The target is a cytochrome c domain-containing protein from Flavobacteriaceae.

Target sequence: MKKLLSIFIVLILAGCKSDKKNDQENSATEKTALHNPEVQESFSRGAKIYNNFCATCHLSNGEGIENAFPPIAGSDWLTDKRTETIRAVKHGLKGPIEVNGIEYNSLMPAMGLSDQEVTDVLNYIFYAWDNNVEDPATLEEVKSVKE

Starting minibinder sequence: SRAEARKLVDKMKNMITGIYDNLRKHYRDAGPGNKKKRAHVKEELKFMLQMLDHLVAMFAKAFPEFKEELEDFKKEIYKKVKEYKKEP

Structure prediction before any mutation:
Amino acid sequence: MKKLLSIFIVLILAGCKSDKKNDQENSATEKTALHNPEVQESFSRGAKIYNNFCATCHLSNGEGIENAFPPIAGSDWLTDKRTETIRAVKHGLKGPIEVNGIEYNSLMPAMGLSDQEVTDVLNYIFYAWDNNVEDPATLEEVKSVKE
Amino acid sequence: SRAEARKLVDKMKNMITGIYDNLRKHYRDAGPGNKKKRAHVKEELKFMLQMLDHLVAMFAKAFPEFKEELEDFKKEIYKKVKEYKKEP
């Protein structure tokens, strides 16, 4: 922050892979759930909701903030605590939790989203970045999760 | 940079305002006959204020040049929450 020590990792093969063309292209193709148009539309609506309600704390890259807000990108909650993930997005979350072996004790209020908006933002986080959860969220599933 | 800090502060303010607007809509839509739902909205707003306190403290530490604006925003949201039942 103060002295811009400048995180400057100069990759030597000097921009020969500067296009980074293999990172986004392949990820999208390999995510089978996004081949379903209904899921893809949900994912797209969810991206906007994520930007409006989640990215301030979890950041646009989903990595969160060390010691404050857990990552969603690469989070073990998406595979190991699916119902708790849905409940947290739908109703908020208090108290200590563990994400990827690290403890967090932050406050996450309910954002007041509709069940469809919760479904859409879950599908965004399920398939954004390197995430690729086996089953997309559905409106019926989201409706069934209570506080 | 100051321009990037401006964007982050605005994004945080817009998020909090959006949460407030959503929760107030739940209060209005429930109507006076659904006292349980209306009481639940009060608890959700209280939780939002706790997050607001935390975020304002964190942003003011990271971006001291915005401290007065952030404190004023916090006061504005507290006033809205105090009066949310009275808005049309």
């Amino acid at each position: 922050m103060k002295k811009l020590l400048s995180i400057f990792i100069v990759l030597i093969l000097a921009g020969c892979k500067s296009d980074k063309k293999n990172d986004q292209e392949n990820s999208a193709t390999e995510k089978t759930a996004l081949h379903n148009p209904e899921v893809q539309e949900s994912f797209s609506r969810g991206a906007k909701i994520y930007n409006n309600f989640c990215a301030t704390c979890h950041l646009s890259n989903g990595e969160g903030i060390e010691n404050a807000f857990p990552p969603i990108a690469g989070s073990d909650w998406l595979t190991d605590k699916r119902t708790e993930t849905i409940r947290a997005v739908k109703h908020g979350l208090k108290g200590p939790i563990e994400v990827n072996g690290i403890e967090y004790n932050s406050l996450m209020p309910a954002m007041g989203l509709s069940d469809q908006e919760v479904t859409d933002v879950l599908n965004y986080i399920f398939y954004a970045w390197d995430n690729n959860v086996e089953d997309p969220a559905t409106l019926e599933e989201v409706k069934s999760v209570k506080e | 940079s100051r321009a990037e800090a401006r964007k982050l502060v605005d994004k945080m303010k817009n998020m909090i305002t959006g949460i407030y607007d959503n929760l107030r809509k739940h209060y209005r839509d429930a109507g006076p006959g659904n006292k349980k739902k209306r009481a639940h909205v009060k608890e959700e707003l209280k939780f939002m204020l706790q997050m607001l306190d935390h975020l304002v403290a964190m942003f003011a530490k990271a971006f001291p040049e915005f401290k007065e604006e952030l404190e004023d925003f916090k006061k504005e949201i507290y006033k809205k929450v105090k009066e949310y039942k009275k808005e049309p």

All structures and binding effects described here are computed predictions, not measurements.

The first mutant puts tyrosine in place of Phe47, on the binder's second helix, where the phenyl ring lies against target Leu93, Lys94, Leu107, Met108 and Pro109. It comes out behind the starting design in the prediction, so the start remains the reference, the best design so far and the background for each new mutation. Tyr47 keeps only the contact with target Lys94, which suggests that the ring no longer seats properly once a hydroxyl lengthens it.

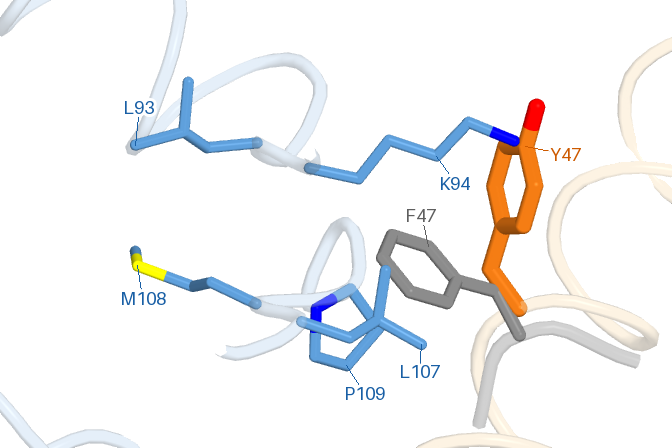
Tyrosine (orange) in place of binder Phe47 (gray), with target Leu93, Lys94, Leu107, Met108 and Pro109 in blue. Each close-up shows one of several predicted models, with close polar atoms joined by dashes; the text follows the consensus of the predictions, so the two can differ.

Next comes glutamate in place of Leu55, a second-helix residue that rests on target Cys57 and Phe69. Computed binding goes down sharply. The binder no longer docks in a reliable position, so there are no new contacts to read. The likely cost is stripping water from a carboxylate to set it against a nonpolar surface.

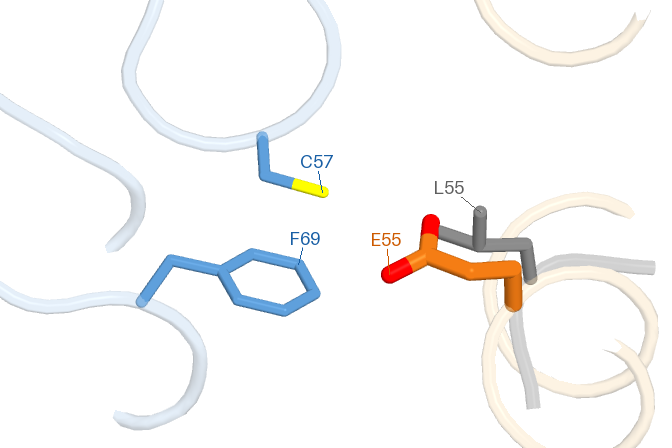
Glutamate in place of binder Leu55, with target Cys57 and Phe69.

On the binder's first helix, phenylalanine goes in place of Met12, which leans on target Thr56. This is predicted to destabilize the complex. Phe12 still meets that threonine, and binder Glu44 picks up target Ala110, so the contacts do not explain the loss. A rigid ring may simply adapt less well here than flexible methionine.

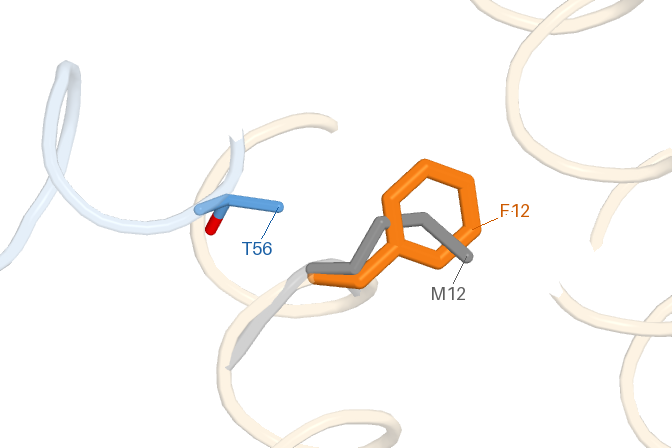
Phenylalanine in place of binder Met12, superimposed beside target Thr56.

Binder Asn22, further along the first helix, hydrogen bonds to the backbone of target Met111 and sits against Gly112. With arginine in its place, the mutant comes out far behind in the prediction. No dependable arrangement of the complex emerges. A bond to the main chain demands a particular reach, and arginine is probably much too long to stand in for the short amide.

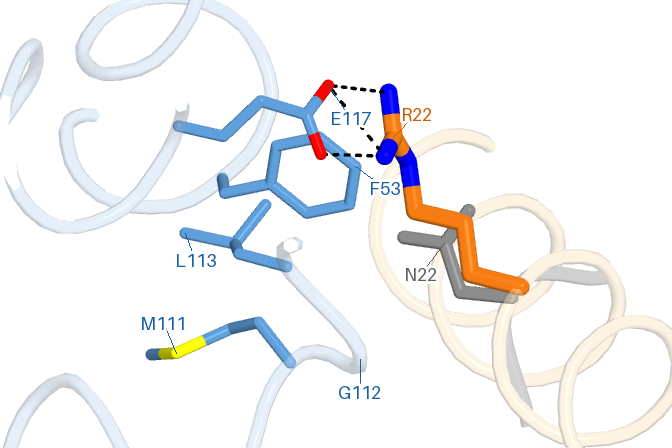
Arginine in place of binder Asn22, with target Phe53, Met111, Gly112, Leu113 and Glu117.

Aspartate in place of Met51 alters the second-helix side chain that covers target Pro109. Computed binding goes down steeply, and the binder's placement becomes uncertain. Proline offers a hydrocarbon ring and no backbone NH, so a short, charged side chain presumably finds nothing there to repay its burial.

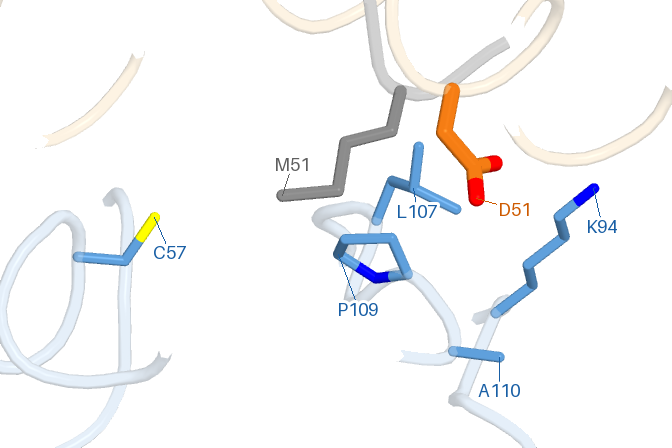
Aspartate in place of binder Met51, with target Cys57, Lys94, Leu107, Pro109 and Ala110.

Gly18, on the binder's first helix, only grazes target Phe53. Arginine in its place comes out behind in the prediction. The new side chain does reach target Asn52 and Phe53, and binder Lys11 gains a hydrogen bond to the backbone of target Asn51. These gains leave the result unexplained, though confining a long, charged side chain may cost more than they return.

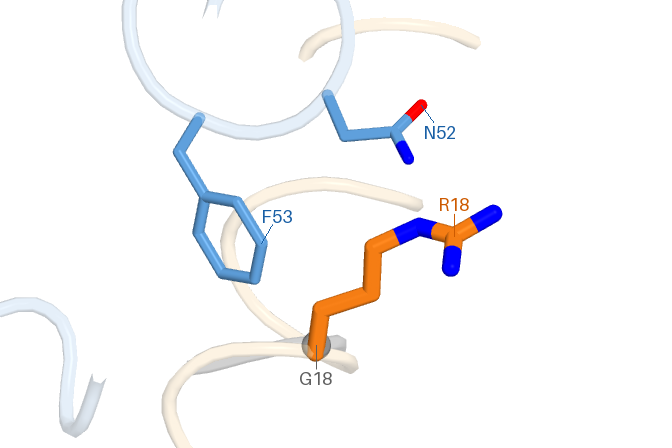
Arginine in place of binder Gly18, with target Asn52 and Phe53.

Another mutant has serine in place of Met58, which contacts target Phe69 from the second helix. The mutation is predicted to destabilize the complex. Ser58 makes no lasting contact, and binder Leu55, a turn away, loses its hold on target Cys57 and Phe69. The methionine seems to support a hydrophobic patch that includes its neighbor.

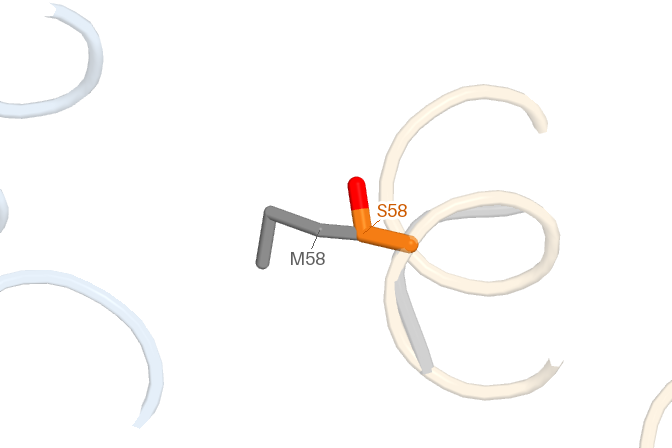
Serine in place of binder Met58, superimposed, with no target residue near enough to draw.

Lysine in place of Leu55 brings a positive charge to the binder position facing target Cys57 and Phe69. Computed binding goes down a long way, and no well-defined docking remains. Since glutamate does the same, the trouble is probably charge of either sign where leucine supplies a nonpolar surface.

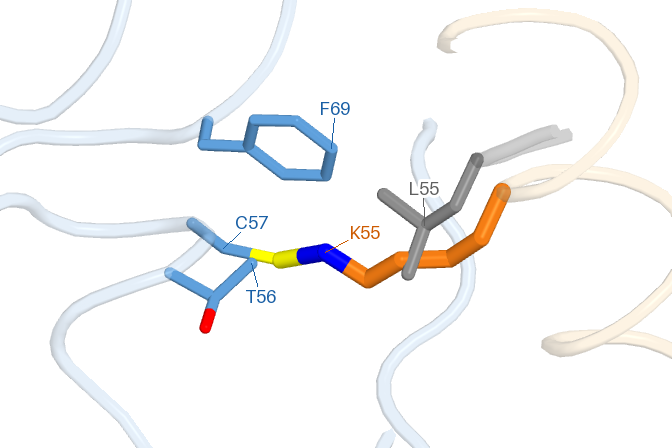
Lysine in place of binder Leu55, with target Thr56, Cys57 and Phe69.

His40, on the binder's second helix, hydrogen bonds to target Glu147. With threonine in its place, the mutant comes out about level in the prediction, and the reference keeps histidine. Thr40 has no persistent partner, while binder Glu44 settles against target Ala110. Either the hydrogen bond is worth little, as is common where water competes, or the new contact offsets it.

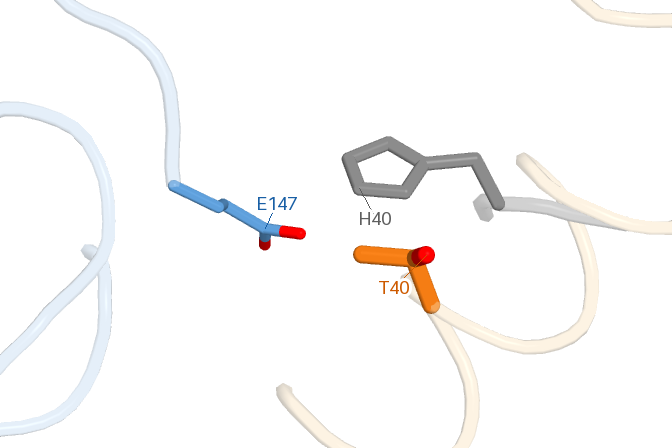
Threonine in place of binder His40, with target Glu147.

Tyrosine in place of His40 exchanges that same partner of target Glu147 for a larger ring. Computed binding goes down. Tyr40 only brushes target His91, Ala110 and Glu147. Binder Glu44 meets target Ala110 and bonds to its backbone, but also nears the like charge of Glu147, and binder Phe47 loses target Leu93 and Met108. Given that threonine is tolerated, this rearrangement is a likelier cause than the missing histidine bond.

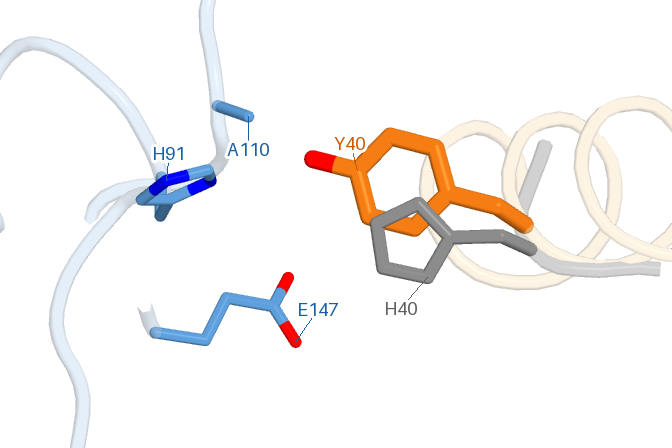
Tyrosine in place of binder His40, with target His91, Ala110 and Glu147.

Glutamine goes in place of His54, a second-helix residue in glancing contact with target Phe69. The mutant comes out far ahead in the prediction and becomes the reference. Gln54 lightly touches target Phe69, Ser106 and Leu107, while binder Leu55 slips off Phe69. Such modest changes do not account for so large a gain; perhaps a slim, flexible amide fits between these target loops more easily than a ring.

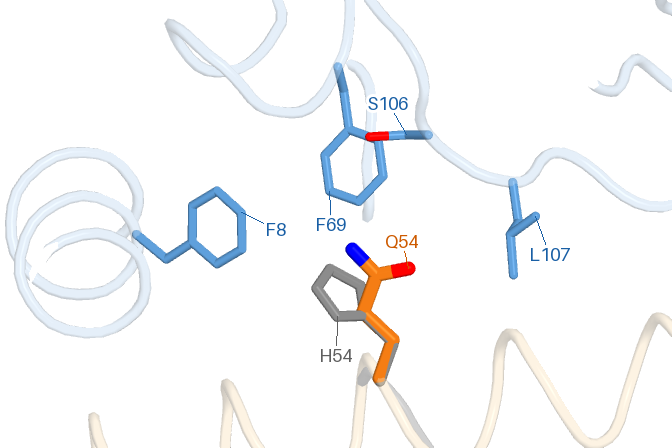
Glutamine in place of binder His54, superimposed, with target Phe8, Phe69, Ser106 and Leu107.

With Gln54 carried forward, the next mutation is glutamine in place of Lys11, which lies against target Asn51 from the first helix and hydrogen bonds to it. It is predicted to destabilize the complex greatly. Gln11 bonds to that asparagine's backbone but loses the close packing. Lysine's reach or its charge apparently matters beyond simply making a hydrogen bond.

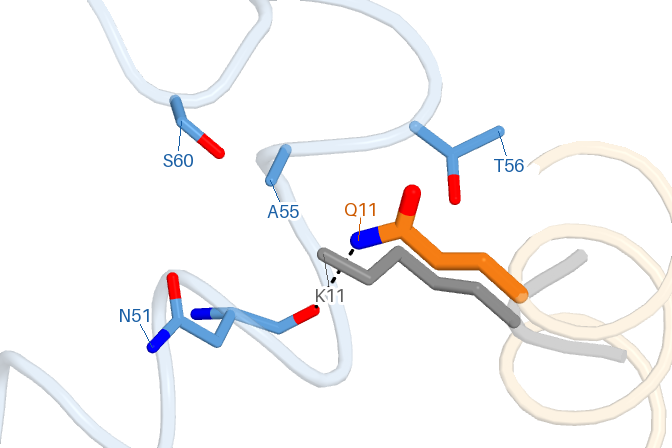
Glutamine in place of binder Lys11, with target Asn51, Ala55, Thr56 and Ser60.

A turn earlier on that helix, binder Leu8 just skims target Ile12. When tyrosine takes its place, computed binding goes down. Tyr8 finds no regular partner on the target, although binder Lys11 adds a bond to the backbone of target Asn51. Losing so faint a contact is a thin explanation, and the cause remains unclear.

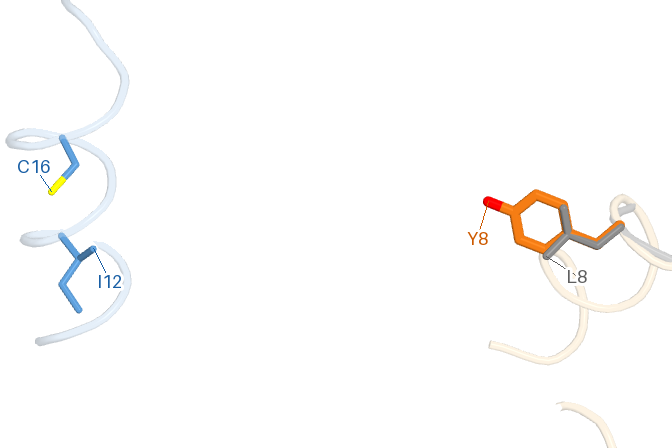
Tyrosine in place of binder Leu8, with target Ile12 and Cys16.

Asparagine in place of Met58 changes a binder residue that, in the current reference, touches target Phe8 as well as Phe69. This mutant falls far behind in the prediction. Asn58 holds neither ring. As with serine, a short polar side chain seems unable to replace methionine's long, nonpolar reach toward an aromatic surface.

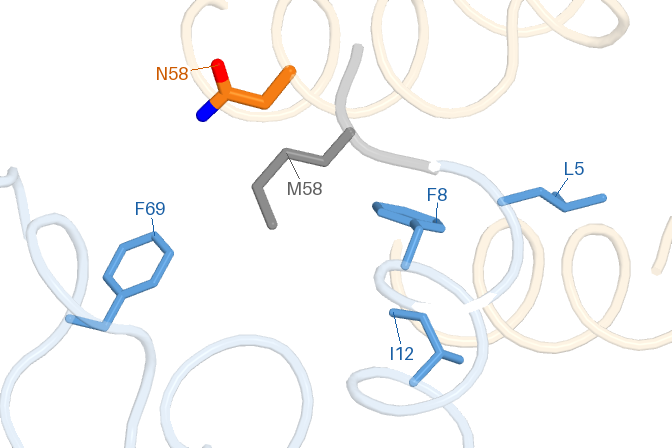
Asparagine in place of binder Met58, with target Leu5, Phe8, Ile12 and Phe69.

Leucine in place of Met51 returns to the binder position over target Pro109. The mutation is predicted to stabilize the complex and joins Gln54 in the reference. Leu51 keeps the proline and adds target Phe69, against which binder Gln54 and Leu55 now also settle. Tighter packing around that ring plausibly outweighs a new, unfavorable approach of binder Glu44 to target Glu147.

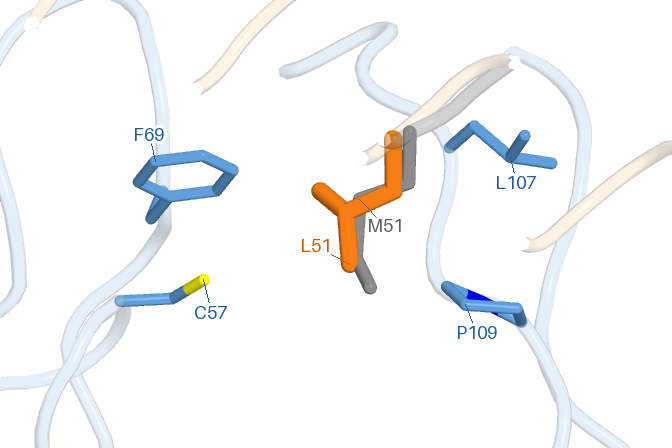
Leucine in place of binder Met51, with target Cys57, Phe69, Leu107 and Pro109.

On this background, valine goes in place of Lys11, the binder's hydrogen-bonding partner for target Asn51. Computed binding goes down markedly. Val11 makes only marginal contact with target Asn51 and Thr56. Binder Leu55 gains target Thr56, but binder His26 loses its bond to the backbone of target Gly112. Together with the glutamine result, this points to a need for a long, positively charged donor.

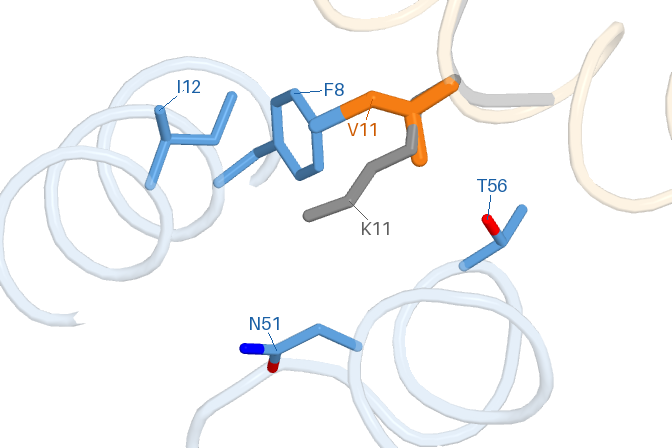
Valine in place of binder Lys11, superimposed, with target Phe8, Ile12, Asn51 and Thr56.

Met15, on the binder's first helix, lies across target Phe53 and Thr56. Asparagine in its place is predicted to destabilize the complex severely, leaving no trustworthy binding geometry. Binder Met12 and Ile19 flank this position along the same target surface, so a short amide probably breaks the middle of a hydrophobic strip.

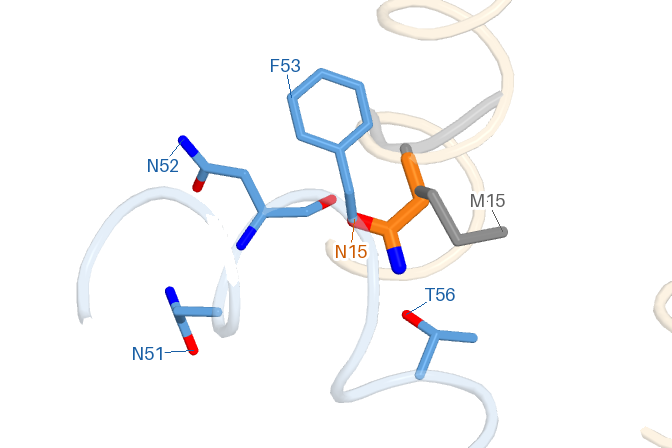
Asparagine in place of binder Met15, laid onto the reference, with target Asn51, Asn52, Phe53 and Thr56.

Isoleucine in place of Leu51 swaps the binder residue bridging target Phe69 and Pro109 for its isomer. The mutant comes out far behind in the prediction. Ile51 retains the proline but trades target Phe69 for Leu107, and binder Gln54 also loses its packing against that ring. Binder Glu44 moves away from target Glu147 without rescuing the result. Branching next to the backbone probably directs the same bulk away from the phenylalanine.

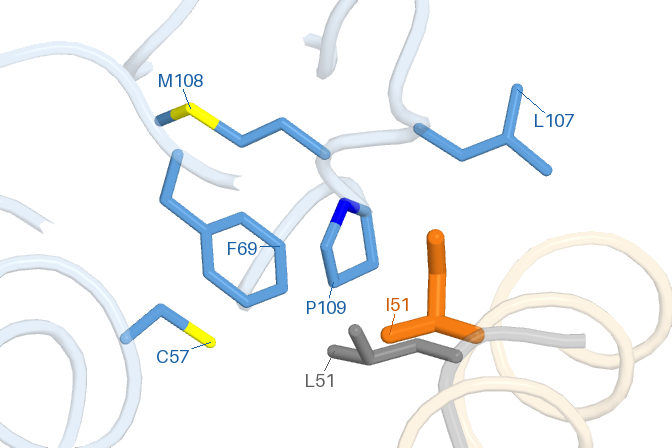
Isoleucine in place of binder Leu51, with target Cys57, Phe69, Leu107, Met108 and Pro109.

Aspartate goes in place of Phe47, whose ring in this reference rests on target Lys94, Leu107 and Pro109. Computed binding goes up, and the mutation is kept. Asp47 forms a salt bridge with the lysine while still touching the leucine and proline, and binder Glu44 no longer sits close to target Glu147. Better charge pairing likely repays the loss of the ring, something neutral, bulky tyrosine does not offer.

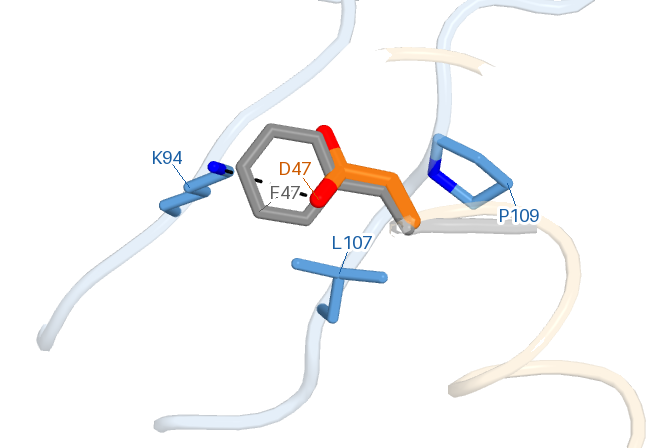
Aspartate in place of binder Phe47, superimposed, with target Lys94, Leu107 and Pro109.

The best design overall carries aspartate in place of Phe47, leucine in place of Met51 and glutamine in place of His54, all on the second helix. It comes out far ahead of the start in the prediction, with a confidently modelled interface.

Final sequence: SRAEARKLVDKMKNMITGIYDNLRKHYRDAGPGNKKKRAHVKEELKDMLQLLDQLVAMFAKAFPEFKEELEDFKKEIYKKVKEYKKEP

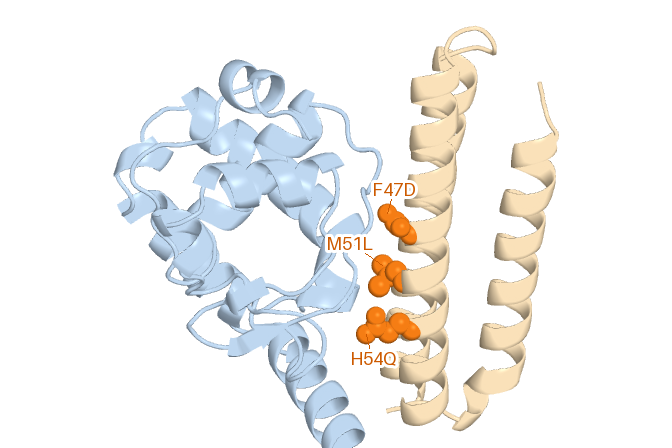
The whole final complex, with the target pale blue, the binder pale orange and the side chains that differ from the start as orange spheres.

Against this target, the predictions favor a nonpolar center with well-matched polar residues around it. On the binder's first helix, that means Met12 and Met15 over the surface formed by target Phe53 and Thr56, a long, positive Lys11 for target Asn51, and a short Asn22 amide for the backbone of target Met111. Binder Ile19, His26, Glu44, Gln50 and Phe59 also touch the target, but no mutant tests their importance.

On the second helix, the predictions favor Leu51, Leu55 and Met58 gathered around target Phe69, with glutamine preferred to histidine beside them at position 54. Shape counts as well as hydrophobicity, since at binder position 51 leucine comes out ahead of methionine and far ahead of isoleucine. Position 47 does best with aspartate paired to target Lys94, whereas position 40 accepts threonine about as well as histidine.

The predictions disfavor charge at binder position 55, aspartate at 51, short polar side chains at 15 and 58, and glutamine or valine at 11. They also disfavor larger aromatic side chains at 8, 12, 40 and 47, and arginine at 18 or 22. Of the charges introduced, the only one that raises computed binding is modelled with an opposite charge on the target to meet it.